Refining a minibinder against a DUF1059 domain-containing protein

A leucine sits on a helix of the target amid charged side chains, offering a binder a hydrophobic foothold in polar surroundings. The target is a DUF1059 domain-containing protein from a Candidatus Rokubacteria bacterium, and its partner here is a helical minibinder of 92 residues. All the structures and binding outcomes that follow are computed, and none has been measured.

The target sequence is: MRELRCKEVGMPNCEFVVRGKDDDEVMLKAAEHARHDHNMQTIPLDLARKARGVIRESSEPRQSKRG

The starting binder is: LARRFMRIARRRARRAGVPFSQVERRARSIARVMMSMIREEARRLARNGISGPEAERRLRELRAHLLQVAIPMIQLAIEEVLRRRAAAASHQ

In silico complex, binder last:
Amino acid sequence: MRELRCKEVGMPNCEFVVRGKDDDEVMLKAAEHARHDHNMQTIPLDLARKARGVIRESSEPRQSKRG
Amino acid sequence: LARRFMRIARRRARRAGVPFSQVERRARSIARVMMSMIREEARRLARNGISGPEAERRLRELRAHLLQVAIPMIQLAIEEVLRRRAAAASHQ
């Protein structure tokens, strides 16, 4: 699991954490969060580069699943 | 629209002098995630009883937004290829 902490991308008052299976999922989900919660209509290339650079591995699964 | 994104990705790679094959896997991955997110949103709208013009509008907005994000994502992949090629070419 990969994660991005919104406050590390330039939103110091945001505690939101985005998780995904790979960096592409994290980036696209983070953009949706930014649109909904920060009214960001577009993502500049520099912001995208910064966001990609702060994505890290997460060890906390969002859900427990037993088959 | 995944087709529009792939067309943009091919054009961006061509203008940068990067063979599309070098970024094709990333472009397909991005498109696959976009389509998955659109499908999930459609299911969420259905579960919440949202249909018709309202559902169409929300899905159209999601598609447009995901495309806007996918462009800088593929641009970063192209820049990574260029960075590697520049490093390989800068021996003296």

That leucine is the target's Leu28. Val33, Met34 and Met37 from the binder's second helix gather around it, as do Leu66, Val69 and Met73 from the third. Farther along the third helix, Pro72, Gln75 and Leu76 lie against target Leu45. Salt bridges join binder Arg26 to target Asp24 and binder Glu79 to target Arg49. Each variant is made from the best binder so far, called the current lead, and is compared with it.

Changing methionine 37 to histidine and glutamate 79 to methionine is worth a look, because the pair is predicted to impair binding. Met37 rests against target Leu28 and Lys29, and histidine trades that packing for a hydrogen bond to target Glu32. The uncharged Met79 cannot keep the salt bridge to target Arg49. Binder His65 gains a hydrogen bond to target Arg35, but binder Arg26 loses its bridge to target Asp24. The new hydrogen bonds apparently do not repay the losses, and the starting design remains the current lead.

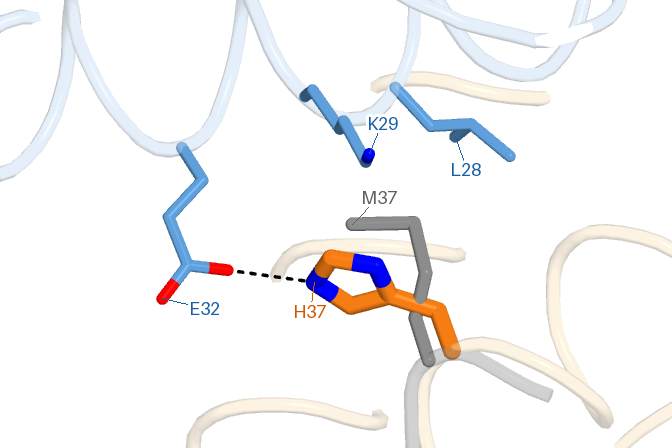
Methionine 37 to histidine, with the old side chain in gray, the new one in orange, and target Leu28, Lys29 and Glu32 in blue. The close-ups each come from a single predicted structure, whose polar contacts are dashed; a bond that most other predictions lack is treated as absent in the text.

Think of isoleucine 30 to arginine with glutamate 79 to tyrosine as a large downgrade to predicted binding. Ile30, on the second helix, normally leans on target Asp24, while Glu79 pairs with target Arg49. The variant cannot be placed reliably on the target, so there are no new contacts to interpret and neither mutation can be singled out. Both are dropped.

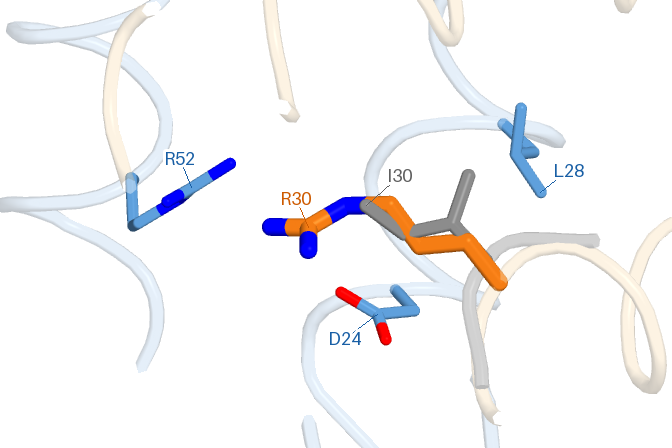
Isoleucine 30 to arginine, with target Asp24, Leu28 and Arg52.

Given histidine 65 to phenylalanine, the variant is expected to surpass the current lead in binding the target. His65, on the third helix, touches target Ala31, Glu32 and Arg35 and hydrogen-bonds to the Ala31 backbone. Phenylalanine gives up that bond and the Glu32 contact, keeps Ala31 and Arg35, and reaches Gln41 in a target loop. Binder Val69 now meets target Ile43, and binder Met37 meets target Glu32, although binder Glu41 also comes near that like-charged residue. A nonpolar ring seems to suit this spot better than a polar one, and Phe65 is carried forward.

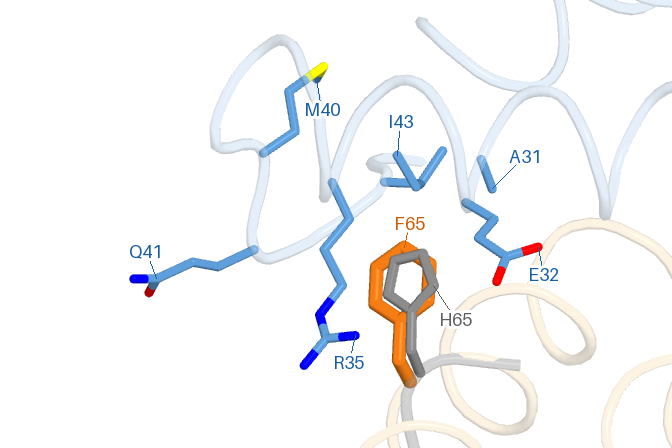
Histidine 65 to phenylalanine, with target residues including Ala31, Arg35 and Gln41.

If methionine 34 is changed to tryptophan, predicted affinity stays put. The methionine lies against target Leu28, which the larger indole ring only grazes. Since loosening this contact has no clear cost, position 34 probably contributes little. The current lead keeps its methionine.

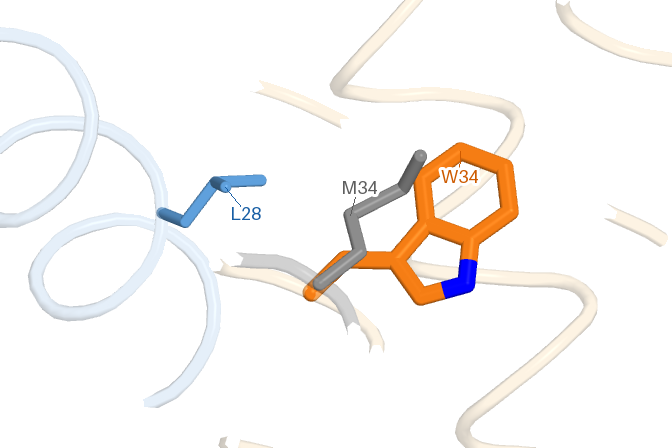
Methionine 34 to tryptophan, beside target Leu28.

Phenylalanine 65 to isoleucine with glutamine 75 to glutamate deserves a look, because it impairs modelled binding. Isoleucine holds on to target Ala31 and Arg35 but does not reach Gln41, and Glu75 largely lets go of target Leu45. Binder Leu62 and Leu66 settle against target Glu32 and Leu28, respectively, without making up the difference. Either the shorter reach at 65 or the charge beside a leucine could be responsible, and neither mutation is kept.

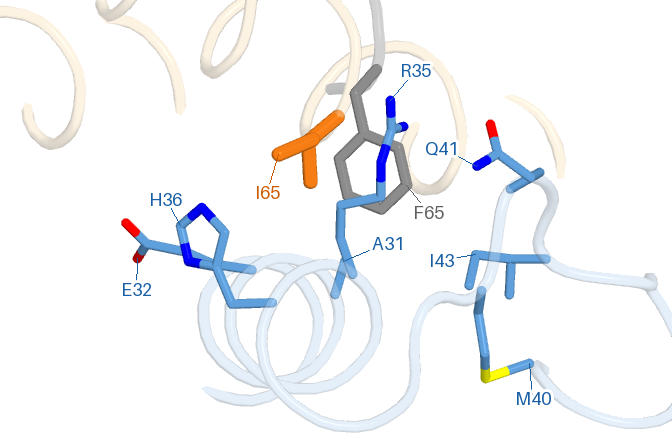
Phenylalanine 65 to isoleucine, with target residues including Ala31, Arg35 and Gln41.

Think of leucine 66 to tyrosine with glutamine 68 to lysine as neutral for predicted binding. Where Leu66 only brushes target Leu28, tyrosine lies against both Leu28 and Glu32 and hydrogen-bonds to the latter. Lysine, however, forfeits Gln68's hydrogen bond to the backbone of target Gln41 and its packing against Thr42. The contacts of binder Met37 with target Glu32 and binder Val69 with target Ile43 also lapse. Gains and losses may cancel, and the current lead stands.

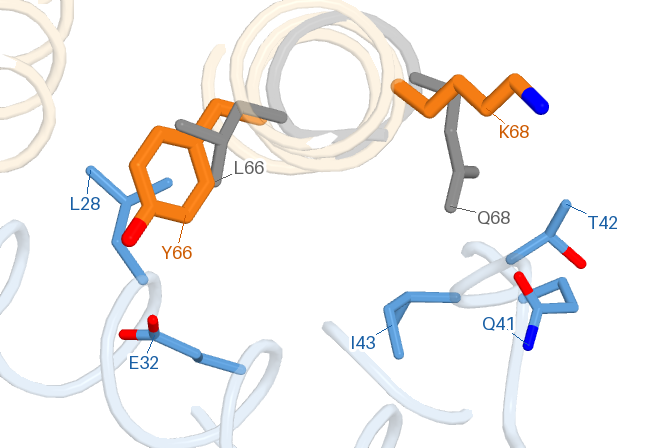
Leucine 66 to tyrosine and glutamine 68 to lysine, with target Leu28, Glu32, Gln41, Thr42 and Ile43.

Given valine 33 to lysine, the variant is expected to roughly equal the current lead in binding. The lysine preserves valine's contacts with target Glu25 and Leu28, adds Asp24, and forms a salt bridge with Asp22. Meanwhile binder Val69 slips off target Leu28. That loss, or the cost of ordering a flexible side chain, may offset the bridge. Val33 stays.

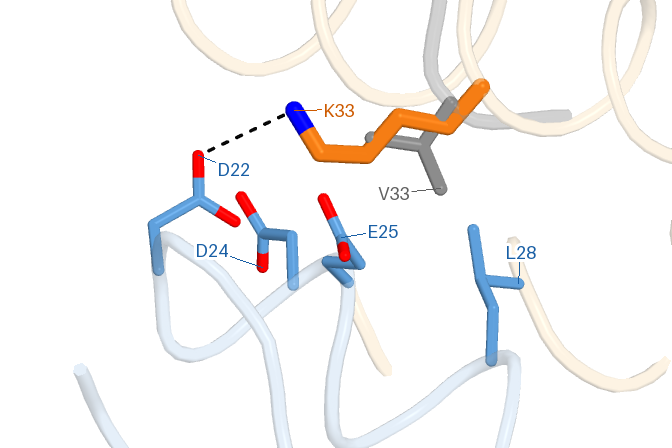
Valine 33 to lysine, with target Asp22, Asp24, Glu25 and Leu28.

With valine 33 to leucine and glutamine 68 to serine, affinity is predicted to decrease. Leucine retains target Glu25 and Leu28 and adds Asp24. Serine, much shorter than glutamine, loses the hydrogen bond to target Gln41 and scarcely reaches the loop. The weakened loop contact is the likelier cause, though the pairing prevents a firm assignment. Both mutations are set aside.

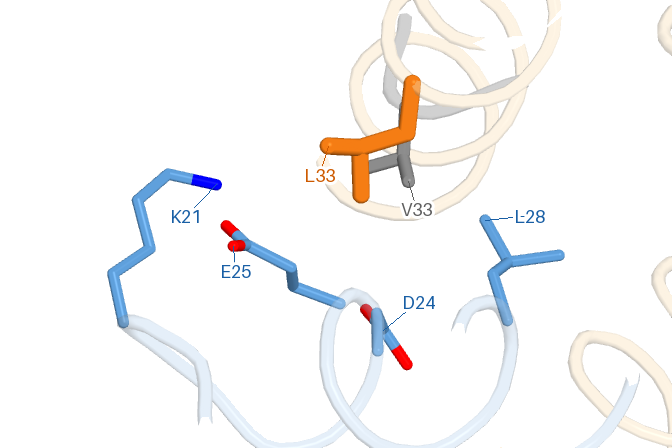
Valine 33 to leucine, with target Lys21, Asp24, Glu25 and Leu28.

Phenylalanine 65 to methionine with proline 72 to aspartate is worth examining, because it weakens computed binding. Of the ring's target partners, methionine retains only Arg35. Aspartate brings a charge to the position facing target Leu45 and hardly touches that side chain. The third helix loosens elsewhere too, as Val69, Gln75 and Leu76 lose target Ile43, Leu45 and Arg49, respectively. Poorer packing along this helix plausibly explains the result, and the current lead is unchanged.

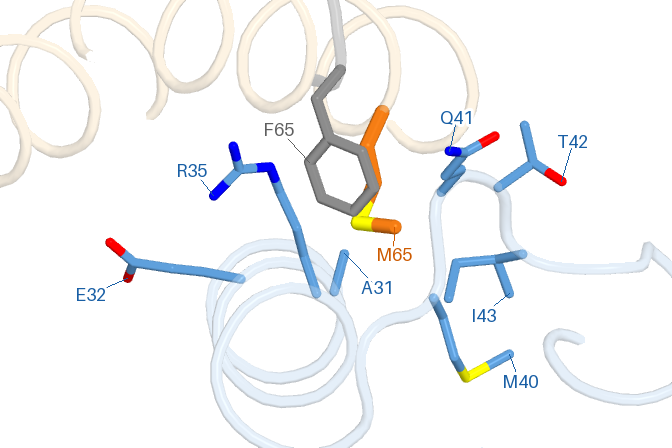
Phenylalanine 65 to methionine, with target residues including Ala31, Arg35 and Gln41.

Think of isoleucine 30 to tyrosine with valine 33 to phenylalanine as a downgrade to predicted binding. Locally both rings add contacts: Tyr30 hydrogen-bonds to target Asp24 and reaches Leu28, while Phe33 adds target Asp24 to valine's partners. On the third helix, however, Val69 loses target Leu28 and Met73 loses target Asp24. Bulk on one helix may hold its neighbor away from the target. Neither ring is adopted.

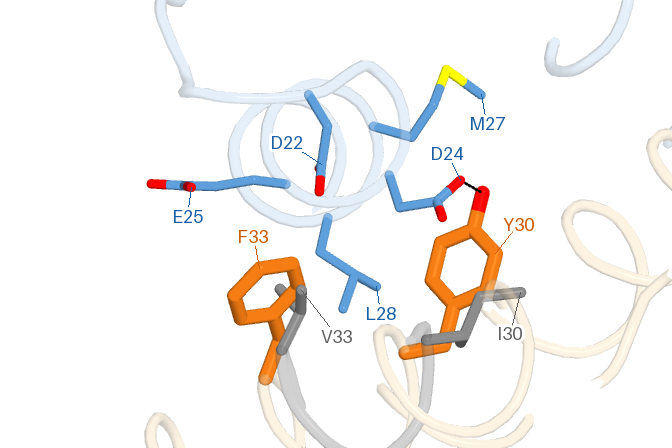
Isoleucine 30 to tyrosine and valine 33 to phenylalanine, with target residues including Asp24, Glu25 and Leu28.

Given isoleucine 74 to histidine and alanine 77 to aspartate, the variant is expected to bind better than the current lead. Neither original residue has a lasting contact with the target, and nor does His74. Asp77, though, forms a salt bridge with target Arg52, which also gains a hydrogen bond to the backbone of binder Met73. Securing this arginine is a reasonable explanation, but an indirect effect of His74 cannot be excluded. Both mutations join Phe65 in the current lead.

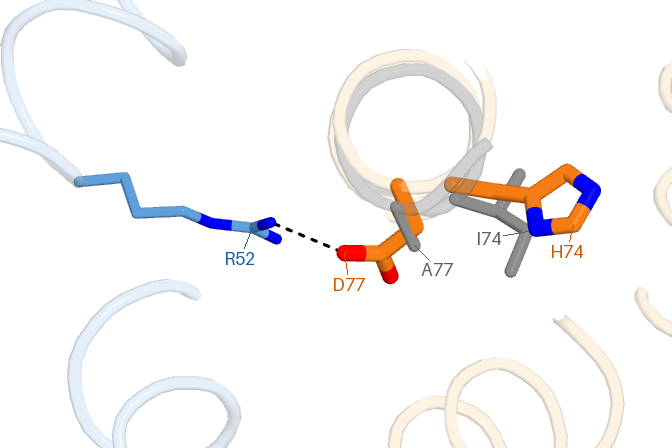
Isoleucine 74 to histidine and alanine 77 to aspartate, with target Arg52.

If leucine 76 is changed to phenylalanine, predicted affinity decreases. Both side chains sit against target Leu45, Ala48, Arg49 and Arg52, so the visible differences lie elsewhere. Binder Met73 loses its backbone hydrogen bond to target Arg52, and binder Val69 loses target Ile43. The larger ring may disturb the seating of the helix, at a cost that outweighs separating binder Arg26 from the like-charged target Arg52. Leu76 is retained.

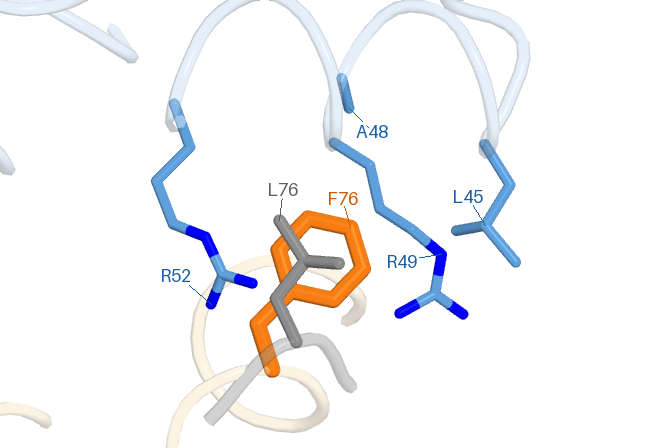
Leucine 76 to phenylalanine, with target Leu45, Ala48, Arg49 and Arg52.

Glutamate 41 to histidine with proline 72 to valine is worth a look, because it improves predicted binding. Binder His41 only skims target Glu32, but it removes a negative charge from beside that carboxylate. Val72 rests on target Leu45 as proline does, and it supplies the backbone amide hydrogen that proline lacks, which may steady the third helix. A salt bridge also appears between binder Glu61 and target Arg35. Either mutation could account for the gain, and both are carried forward.

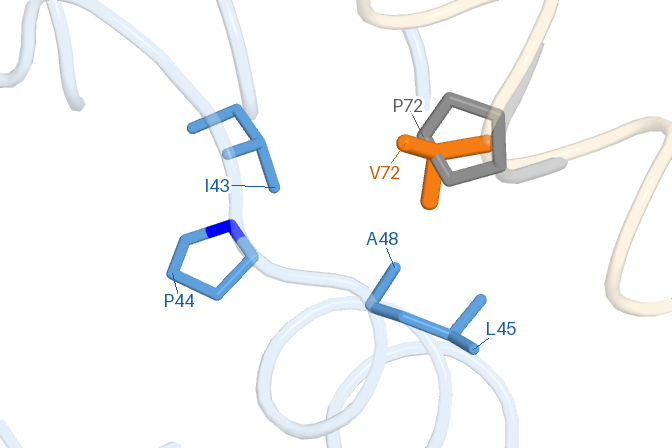
Proline 72 to valine, with target Ile43, Pro44, Leu45 and Ala48.

Think of methionine 37 to valine with valine 69 to glutamate as a downgrade to modelled binding. The short Val37 hardly reaches target Leu28, Lys29 and Glu32, all of which methionine covers. Glu69 still meets target Leu28, Ala31 and Ile43, but a carboxylate among these nonpolar groups probably pays for shedding water. Binder Gln68 loses target Thr42 and its backbone hydrogen bond, which in the current lead goes to target Ile43, and binder Met73 loses its bond to target Arg52. New contacts from binder His41 and Leu62 to target Glu32 do not compensate, and the variant is discarded.

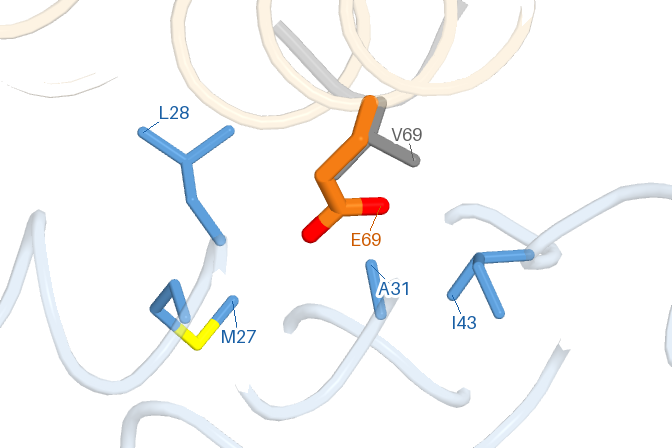
Valine 69 to glutamate, with target Met27, Leu28, Ala31 and Ile43.

Given valine 72 to leucine and methionine 73 to glutamate, the variant is expected to fall far short of the current lead in binding. Leu72 keeps target Leu45 and picks up Ile43, which binder Val69 loses. Met73 spreads across target Asp24, Met27 and Leu28, whereas glutamate packs against Met27 alone and sets its charge near Asp24. It hydrogen-bonds to the backbone of target Leu28, but the bond to target Arg52 is gone. Repulsion and lost packing at 73 seem the likeliest causes, although Leu72 may contribute. Neither mutation is kept.

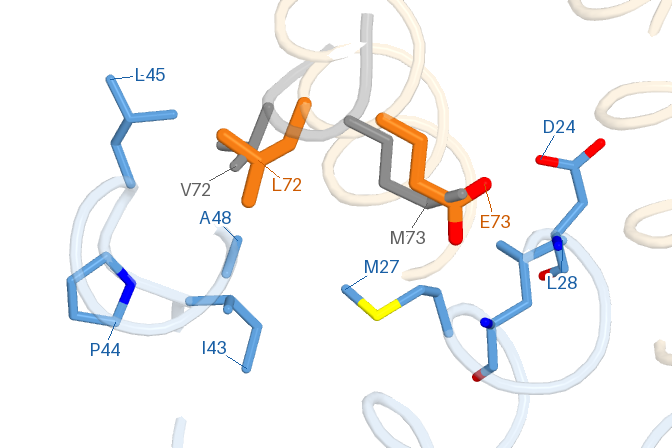
Valine 72 to leucine and methionine 73 to glutamate, with target residues including Asp24, Met27, Leu28, Ile43 and Leu45.

With glutamine 68 to asparagine and valine 72 to alanine, computed affinity decreases. Each mutation shortens a side chain while preserving its character. Asn68 no longer holds target Thr42 or the Ile43 backbone, and Ala72 makes only glancing contact around target Leu45. Binder Met34 regains target Leu28, but reach appears to matter more at one or both mutated positions. The current lead stands.

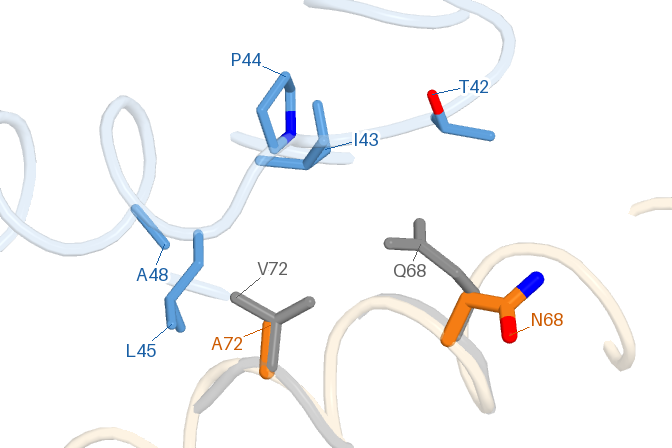
Glutamine 68 to asparagine and valine 72 to alanine, with target residues including Thr42, Ile43 and Leu45.

Leucine 76 to tryptophan merits a look, because it is predicted to impair binding severely. The indole keeps target Ala48 and Arg52 but leaves Leu45 and Arg49 for Met27. Binder Gln68 loses its hold on the target loop, and binder Val69 loses target Ile43. As with phenylalanine, the ring is probably too bulky to let the helix sit as it does with leucine, and the larger ring costs more. Leu76 stays.

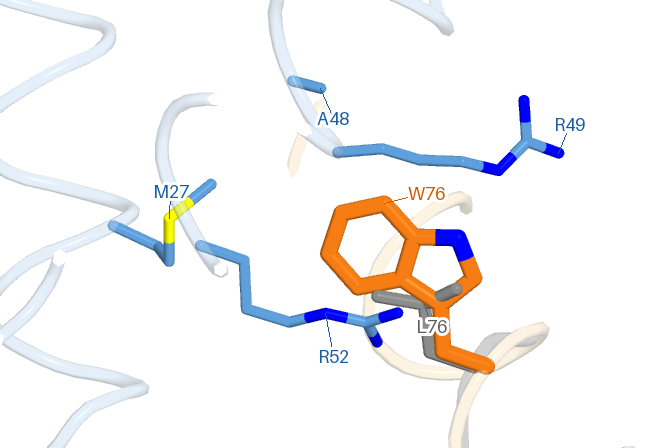
Leucine 76 to tryptophan, with the old binder superimposed on the new pose, beside target Met27, Ala48, Arg49 and Arg52.

The best design overall combines glutamate 41 to histidine, histidine 65 to phenylalanine, proline 72 to valine, isoleucine 74 to histidine and alanine 77 to aspartate. It is predicted to bind far better than the starting design, and its interface is modelled with confidence.

Its sequence is: LARRFMRIARRRARRAGVPFSQVERRARSIARVMMSMIREHARRLARNGISGPEAERRLRELRAFLLQVAIVMHQLDIEEVLRRRAAAASHQ

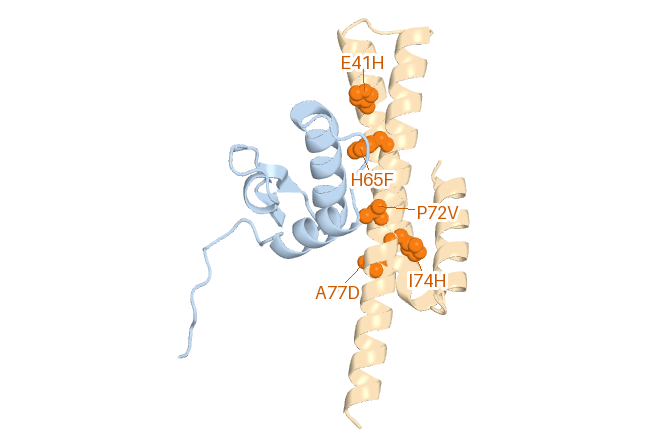
The whole final complex, with the target in pale blue, the binder in pale orange, and side chains that differ from the start as orange spheres.

For this target, the predictions favor a nonpolar binder face of moderate bulk. Val33, Met37, Val69 and Met73 surround target Leu28, while Val72 and Leu76 cover target Leu45. The clearest evidence, from single mutations, supports phenylalanine over histidine at 65 and leucine over the larger rings at 76. Paired mutations suggest that position 68 needs a glutamine's reach to hydrogen-bond with the target loop, and that position 41 is better without an acid facing target Glu32. Around this core, the favored design pairs binder Glu61, Asp77 and Glu79 with target Arg35, Arg52 and Arg49, respectively, and binder Arg26 with target Asp24.

The predictions disfavor aromatic bulk at binder position 76. With the caution due to paired mutations, they also argue against acids at 69, 72 or 73, rings at both 30 and 33, shortened side chains at 37, 68 or 72, and removal of the acid at 79. They give little reason to add a contact if doing so loosens the third helix from the target.